# Fitting a minibinder to a RelE/ParE family toxin

This site posed a problem of mixed chemistry. It combined the edge of a β-strand, with backbone groups available for hydrogen bonding, a patch of nonpolar side chains, and a helical stretch where acidic and basic residues sat side by side. A partner had to cover the greasy surface while compensating the polar groups it took away from water.

The target was a type II toxin-antitoxin system RelE/ParE family toxin from Cytophagales: MYQVKLSNRASKTLEKLADGIYERLVDAIHALADNPRPSDCKKLKGQQGYRIRVGEYRVIYDIEDDQLLVFVIDVGHRREIYR

The starting design was a 94-residue minibinder: QRARERAERRLRENYRRFEGQDEESLPYVHGRRGVRRNFASAADADAFFRALAAAAREARRRGRPFISYEQFVALFEAHGGELLPEEELRRRRQ

Modelled complex:
């Protein structure tokens, strides 16, 4: 089981979101502790990490398998993350 | 009254999210969001969270996993935290 930690940026974004999307994101991020590479994740091209989609939002994260750590780098609306 | 008792119970539930957790952990982030609603000012909430983190670090240096609920409430009140019904908190945050 992996630990899940968030960057300051991801934390601040997540805390500001409306309750509905916030809870969906928290559930999806929490699930990464059990499976850091769910079937809908994609490895990013041209940068480090992976992403999952939750509605119009994206969670950008990295996996440290030797430390059993999922580190959430960024959370944002799809337009803001893939400009 | 009953609304105040529910508000106190909700605060204690959020306090438990911090106990034994790092600031970067998902439970701690979730706890911050829950408690932030108890502050009318974002600046006051931010100051509270800084004080909480400092107090938690001091407790750990002294061999304790976290500060007590009583200490948490004292910090909360000192920084302008308010026990309000959830509808009022949502209205103030939205």
């Amino acid at each position: 089981m992996y630990q899940v930690k968030l960057s300051n940026r991801a934390s601040k974004t997540l805390e500001k979101l409306a309750d509905g999307i916030y809870e969906r994101l928290v559930d999806a991020i929490h699930a990464l502790a059990d499976n850091p590479r769910p079937s809908d994740c994609k490895k990013l091209k041209g940068q480090q990490g992976y992403r999952i989609r939750v509605g119009e939002y994206r969670v950008i994260y990295d996996i440290e398998d030797d430390q059993l750590l999922v580190f959430v780098i960024d959370v944002g609306h799809r337009r803001e993350i893939y400009r | 009254q009953r609304a105040r008792e529910r508000a106190e119970r909700r605060l204690r539930e959020n306090y438990r999210r911090f106990e034994g957790q790092d600031e970067e952990s998902l439970p701690y982030v979730h706890g911050r969001r829950g408690v932030r609603r108890n502050f009318a000012s974002a600046a006051d909430a931010d100051a509270f969270f800084r004080a909480l983190a400092a107090a938690a670090r001091e407790a750990r240096r002294r061999g304790r996993p976290f500060i007590s609920y009583e200490q948490f409430v004292a910090l909360f009140e000192a920084h302008g935290g308010e026990l309000l019904p959830e509808e009022e908190l949502r209205r103030r945050r939205q």

All structures and binding outcomes here were computed, not measured.

In the starting model, a binder loop carrying Asp22 and Glu24 lay against the target's strand. The binder's second helix supplied the remaining contacts, from Leu26 on the nonpolar patch to a group of arginines facing the target's Glu15 and Asp19. Each step edited the baseline, meaning the best design up to that point.

## Step 1: Glu24 to Trp and Ser25 to Ala

With Glu24 changed to Trp and Ser25 to Ala, the binder was predicted to bind the target less readily. Glu24 had rested against the target's Lys5 and formed a main-chain hydrogen bond with its Leu6. Tryptophan kept that bond but lay against the target's Ser7 and Asn8 instead, while position 25 stayed peripheral. Farther off, the binder's Leu26 lost contact with the target's Ile29, and its Arg37 lost a salt bridge to Asp19. The loop edits may have shifted the helix, though neither could be blamed individually.

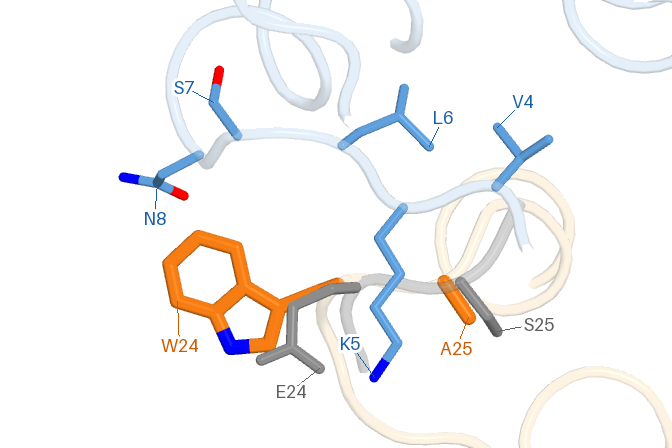
Glu24 to Trp and Ser25 to Ala beside target residues Val4 to Asn8, with old side chains in gray, new ones in orange and the target's residues in blue. Each close-up shows one of several predicted models, with close polar atoms joined by dashes; the text counts only contacts that most of the models share.

## Step 2: Leu26 to Phe and Arg36 to Tyr

Changing Leu26 to Phe and Arg36 to Tyr was strongly affinity-reducing in the prediction. Leu26 had nestled among the target's Leu6, Ile29 and His30, with its backbone bonded to Val4, and Arg36 had paired with the target's Glu15. The variant could not be placed reliably on the target. A ring too bulky for the patch, the removal of a positive charge, or both could have been responsible.

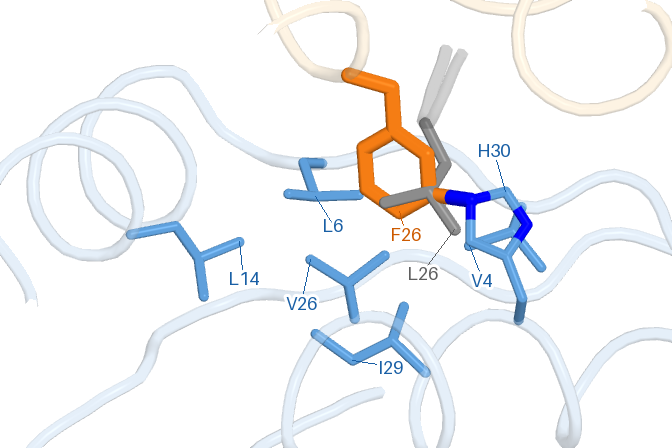
Leu26 to Phe, with the target's Val4, Leu6, Leu14, Val26, Ile29 and His30.

## Step 3: Leu26 to Arg

Compared with the baseline, the binder carrying Leu26 to Arg showed a large loss of predicted affinity. No dependable binding geometry emerged. Since this edit stood alone, it implicated position 26 directly. Arginine is costly to strip of water, and the target's Leu6 and Ile29 presumably offered its charge nothing in return.

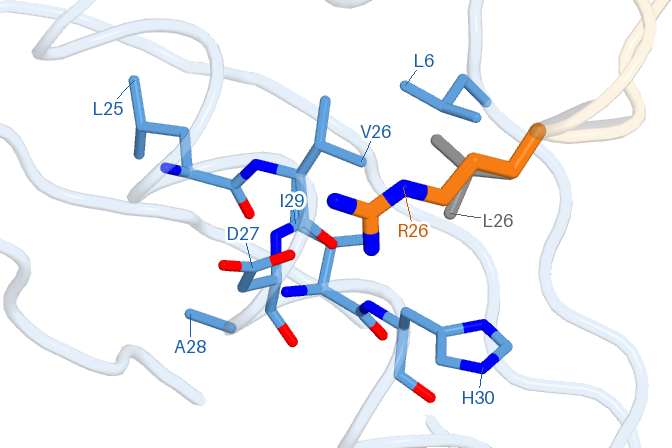
Leu26 to Arg overlaid on the baseline pose, near the target's Leu6, Val26, Ile29 and His30.

## Step 4: Ser25 to Asn

After Ser25 became Asn, the binder was expected to engage the target less readily. Both side chains only grazed the target's Val4, Lys5 and Leu6, but the salt bridge to Lys5 passed from the binder's Asp22 to its Glu24. That exchange suggested a small rearrangement of the loop, without clearly explaining the loss.

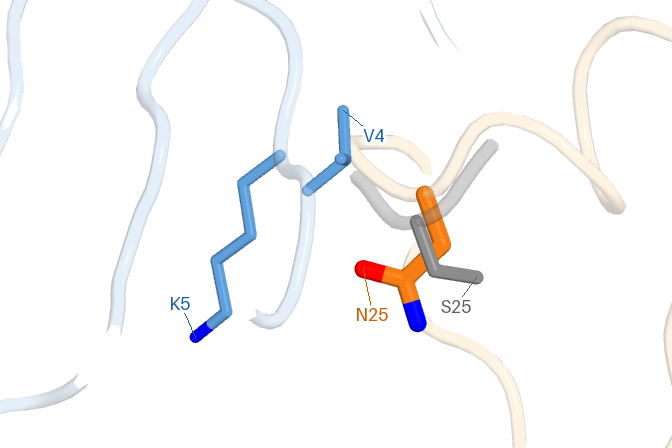
Ser25 to Asn next to the target's Val4 and Lys5.

## Step 5: Arg32 to His and Arg37 to Asn

The computed effect of Arg32 to His together with Arg37 to Asn was a steep fall in affinity. Arg32 had hydrogen-bonded to the target's Ser11 and paired with Glu15, while Arg37 had paired with Asp19. The replacements were shorter and largely uncharged, and the position of the binder became uncertain. Weaker attraction to the acidic residues was plausible, but the share of each edit was unknown.

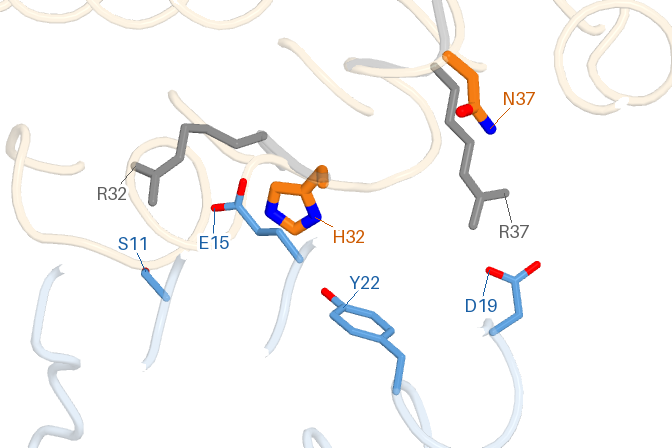
Arg32 to His and Arg37 to Asn superimposed on the baseline pose, with the target's Ser11, Glu15, Asp19 and Tyr22.

## Step 6: His30 to Tyr and Arg33 to Ala

Relative to the baseline, changing the binder's His30 to Tyr and Arg33 to Ala cost a great deal of predicted affinity. His30 had leaned on the target's Tyr22 and hydrogen-bonded to it. Arg33 had also lain against Tyr22, while bonding to the backbone of the target's Leu14, Glu15 and Leu17 and forming a salt bridge with Asp19. The variant gave no convincing complex. Alanine could reproduce none of arginine's polar network, making it the likelier culprit, although the tyrosine may have contributed.

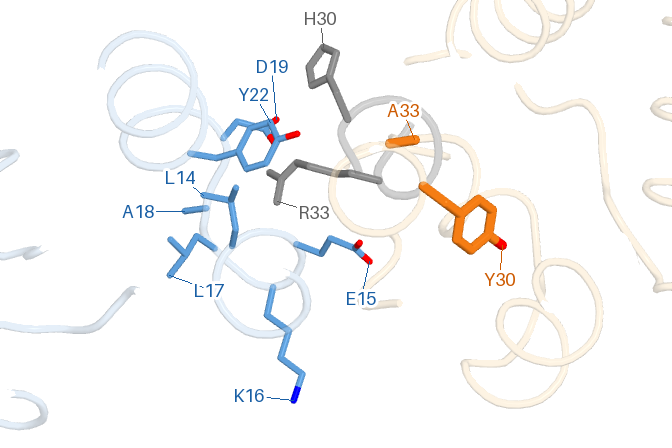
Arg33 to Ala and His30 to Tyr laid over the baseline pose, with the target's Leu14 to Asp19 and Tyr22.

## Step 7: Arg37 to Tyr

With Arg37 changed to Tyr, the binder was predicted to bind more readily, and this became the new baseline. The salt bridge to the target's Asp19 disappeared, and tyrosine merely brushed Glu15 and Lys16. Contacts around the target's Glu15 were redistributed: the binder's Arg33 now lay against it, Val29 no longer did, and Arg36 lost its salt bridge there.

The gain was not obvious from these contacts. Removing a charge from an arginine-rich helix may have eased repulsion and let Arg33 settle better, with the ring also playing some part.

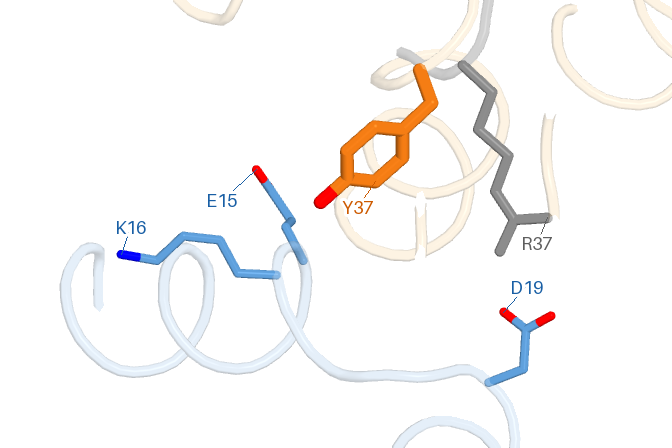
Arg37 to Tyr beside the target's Glu15, Lys16 and Asp19.

## Step 8: Tyr37 to Leu

Changing the new Tyr37 to Leu proved sharply affinity-reducing in the model. Although tyrosine had made only glancing contact with the target's Glu15 and Lys16, the leucine variant had no well-defined pose. Removing arginine's charge was therefore not enough to account for the previous gain. Arginine and tyrosine both have a flat group and a polar tip, which may have suited this charged rim better than leucine did.

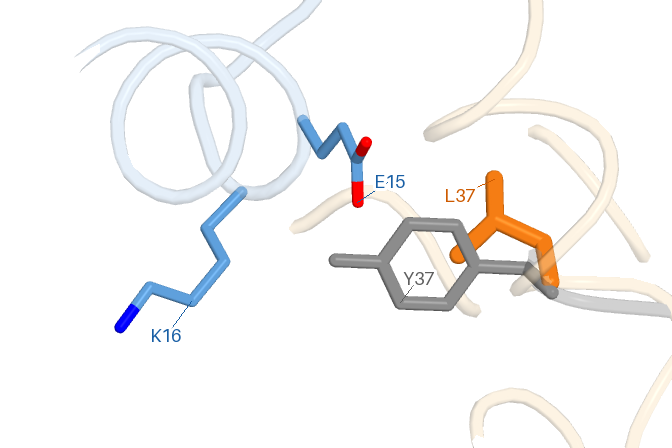
Tyr37 to Leu placed on the baseline pose, near the target's Glu15 and Lys16.

## Step 9: Arg33 to Gln

Against the baseline, Arg33 to Gln brought a large drop in predicted affinity. In that baseline, Arg33 bonded to the backbone of the target's Glu15 and Leu17, lay against Glu15 and Tyr22, and paired with Asp19. With glutamine, the docking was unreliable. An amide can donate hydrogen bonds, but this shorter, neutral side chain probably could not serve the backbone carbonyls and the carboxylate together.

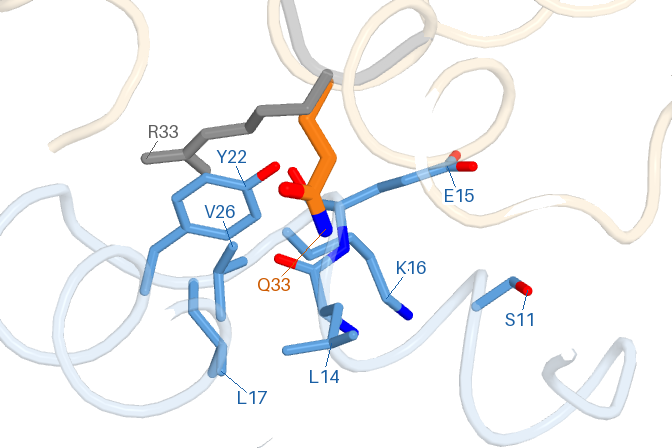
Arg33 to Gln overlaid on the baseline pose, among the target's Leu14, Glu15, Leu17 and Tyr22.

## Step 10: Leu26 to Ile and Arg36 to Leu

Once Leu26 became Ile and Arg36 became Leu, the binder was expected to bind far less readily. Leu26 had still occupied the patch formed by the target's Leu6, Ile29 and His30, whereas Arg36 only skimmed Glu15 and Lys16. No trustworthy arrangement was found for the variant. Isoleucine branches closer to the backbone and may have fitted poorly, but the accompanying edit prevented a verdict on it.

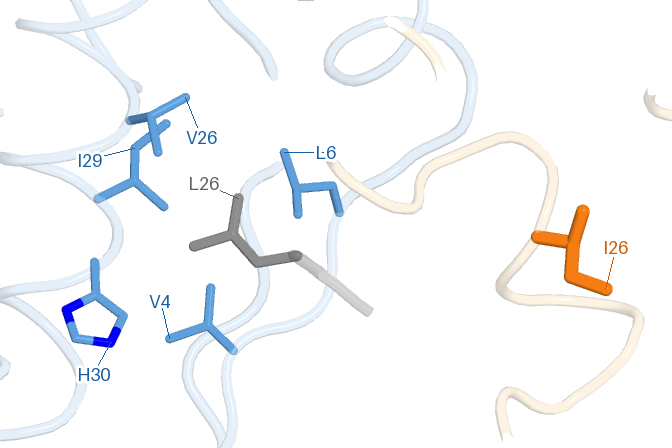
Leu26 to Ile superimposed on the baseline pose, with the target's Val4, Leu6, Val26, Ile29 and His30.

## Step 11: Arg36 to Asn

Arg36 to Asn was computed to be strongly affinity-reducing. The binder lost its defined placement, which arginine's light contact with the target's Glu15 and Lys16 did little to explain. Longer-range attraction to Glu15 may have mattered, and asparagine is also a poor helix former. The result raised the possibility that losing Arg36 had contributed in steps 2 and 10.

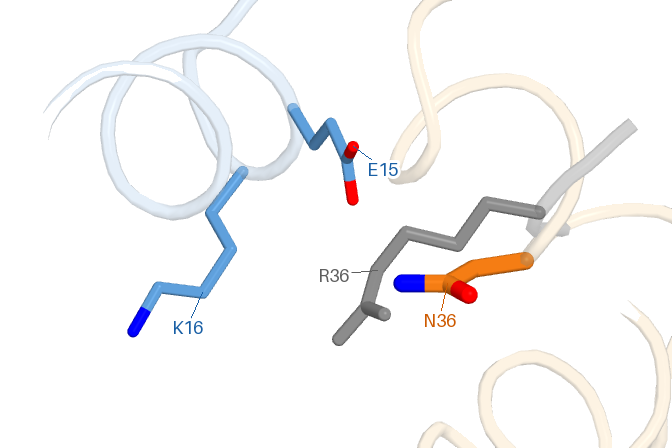
Arg36 to Asn laid over the baseline pose, beside the target's Glu15 and Lys16.

## Step 12: Gln94 to Ser

In comparison with the baseline, the binder carrying Gln94 to Ser lost much of its predicted affinity. This C-terminal residue had made only marginal contact with the target's Asp19, yet shortening it left the binding mode unresolved. The contacts did not account for so large an effect.

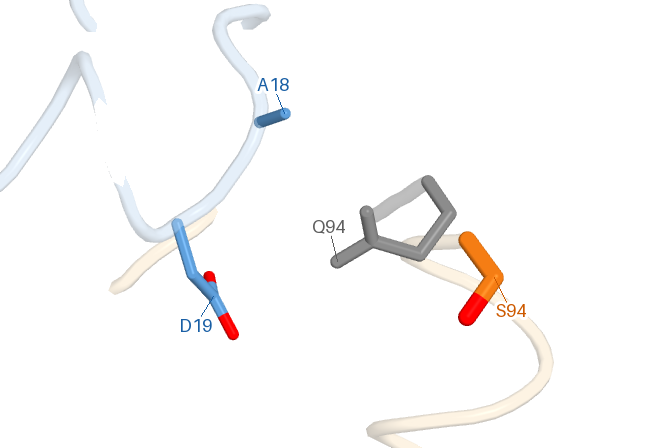
Gln94 to Ser placed on the baseline pose, near the target's Ala18 and Asp19.

## Step 13: Arg33 to Lys and Tyr37 to Trp

With Arg33 changed to Lys and Tyr37 to Trp, the binder was modelled as binding much less readily. No credible pose remained. Lysine kept the charge that had paired with the target's Asp19, but lacked the broad guanidinium group that had also bonded to the backbone of Glu15 and Leu17. Tryptophan added bulk near the target's Glu15 and Lys16, so either edit could have caused the loss.

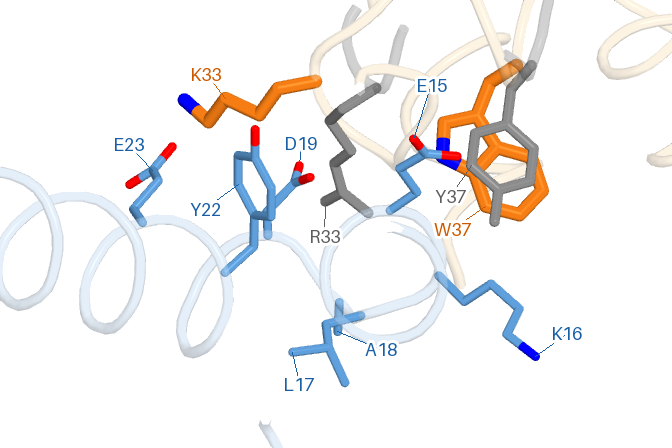
Arg33 to Lys and Tyr37 to Trp overlaid on the baseline pose, with the target's Glu15 to Asp19, Tyr22 and Glu23.

## Step 14: Arg33 to Glu

The prediction for Arg33 to Glu was a severe reduction in affinity. The complex was again poorly defined. Glutamate could not donate hydrogen bonds to the target's backbone carbonyls and would be expected to repel Asp19. Together with the glutamine result, this pointed to a site that favored a long, positively charged donor.

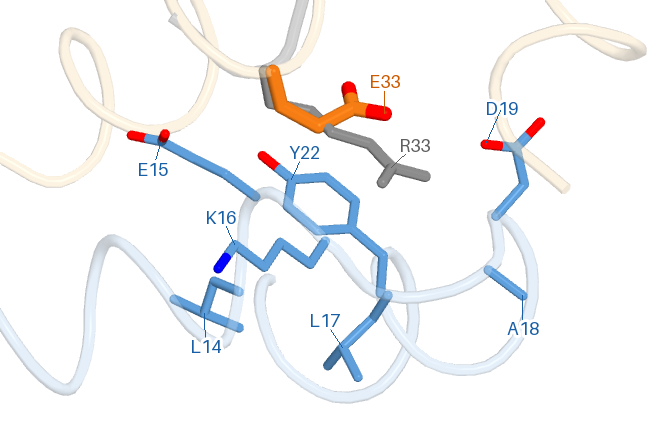
Arg33 to Glu, with the target's Leu14 to Asp19 and Tyr22.

## Step 15: Glu24 to Asn and His30 to Ala

Changing the binder's Glu24 to Asn and His30 to Ala left predicted affinity about where it was, and the baseline was retained. Asn24 preserved both the contact with the target's Lys5 and the main-chain bond to Leu6. Ala30 gave up histidine's hydrogen bond to the target's Tyr22 and scarcely reached the ring. Unless the edits offset each other, neither the charge at 24 nor the histidine at 30 was essential.

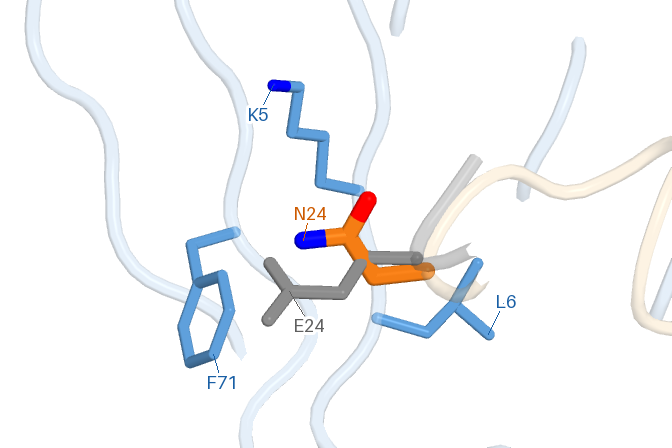
Glu24 to Asn near the target's Lys5, Leu6 and Phe71.

## Step 16: His30 to Glu and Ala42 to Asp

With His30 changed to Glu and Ala42 to Asp, the binder was predicted to bind far more readily, and both edits were kept. Position 30 switched partners, leaving the target's Tyr22 to hydrogen-bond with the target's own His30. In the binder's third helix, Ala42 had made no consistent contact, whereas Asp42 formed a salt bridge with the target's Lys16.

The binder's Arg36 also regained its salt bridge with Glu15 and came to rest against Lys16, bringing like charges close together. Asp42 may have made that proximity easier to tolerate. Both new carboxylates found partners, so neither could take sole credit.

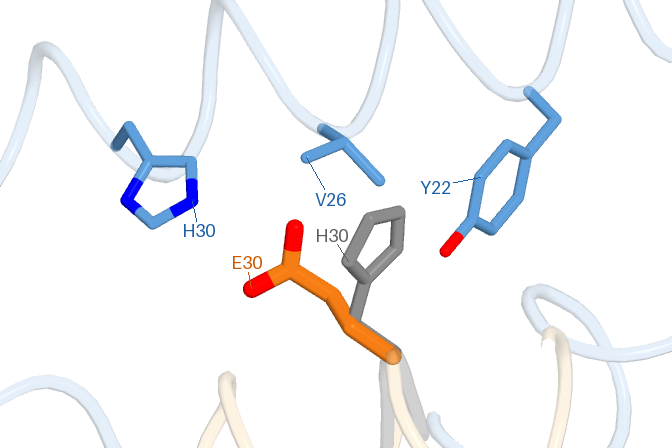
The binder's His30 to Glu, with the target's Tyr22, Val26 and His30.

## The resulting complex

The best design overall came from step 16 and combined His30 to Glu, Arg37 to Tyr and Ala42 to Asp. Its predicted binding was far better than that of the start, and its interface was modelled with confidence. The binder's tail also took part, with Arg93 forming a salt bridge and Gln94 a hydrogen bond to the target's Asp19.

Its sequence was: QRARERAERRLRENYRRFEGQDEESLPYVEGRRGVRYNFASDADADAFFRALAAAAREARRRGRPFISYEQFVALFEAHGGELLPEEELRRRRQ

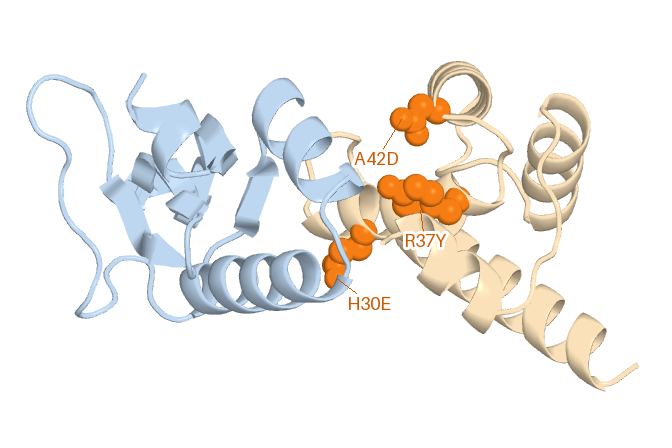
The whole final complex, with the target in pale blue, the binder in pale orange and the side chains that differ from the start as orange spheres.

## What the target favored

The predictions favored a nonpolar anchor with carefully placed charges around it. The binder's Leu26 covered the target's Leu6, Ile29 and His30, and no variant that replaced it held up. Arginine was preferred at 33, where it joined the target's backbone to Asp19 and lay against Tyr22. Arg32 and Arg36 complemented the target's Glu15, although only Arg36 was tested alone. At 37, tyrosine did better than arginine and leucine did far worse.

Along the target's strand, the models favored a loop with Asp22 near Lys5, the backbone of residue 24 bonded to Leu6, and serine kept at 25. Acidic side chains at binder positions 30 and 42, facing the target's His30 and Lys16, were favored as a pair. The changes to avoid were a positive charge at 26, a neutral or acidic residue at 33, and shorter replacements for lightly contacting residues such as Arg36 and Gln94, which mattered more to the predictions than their contacts suggested.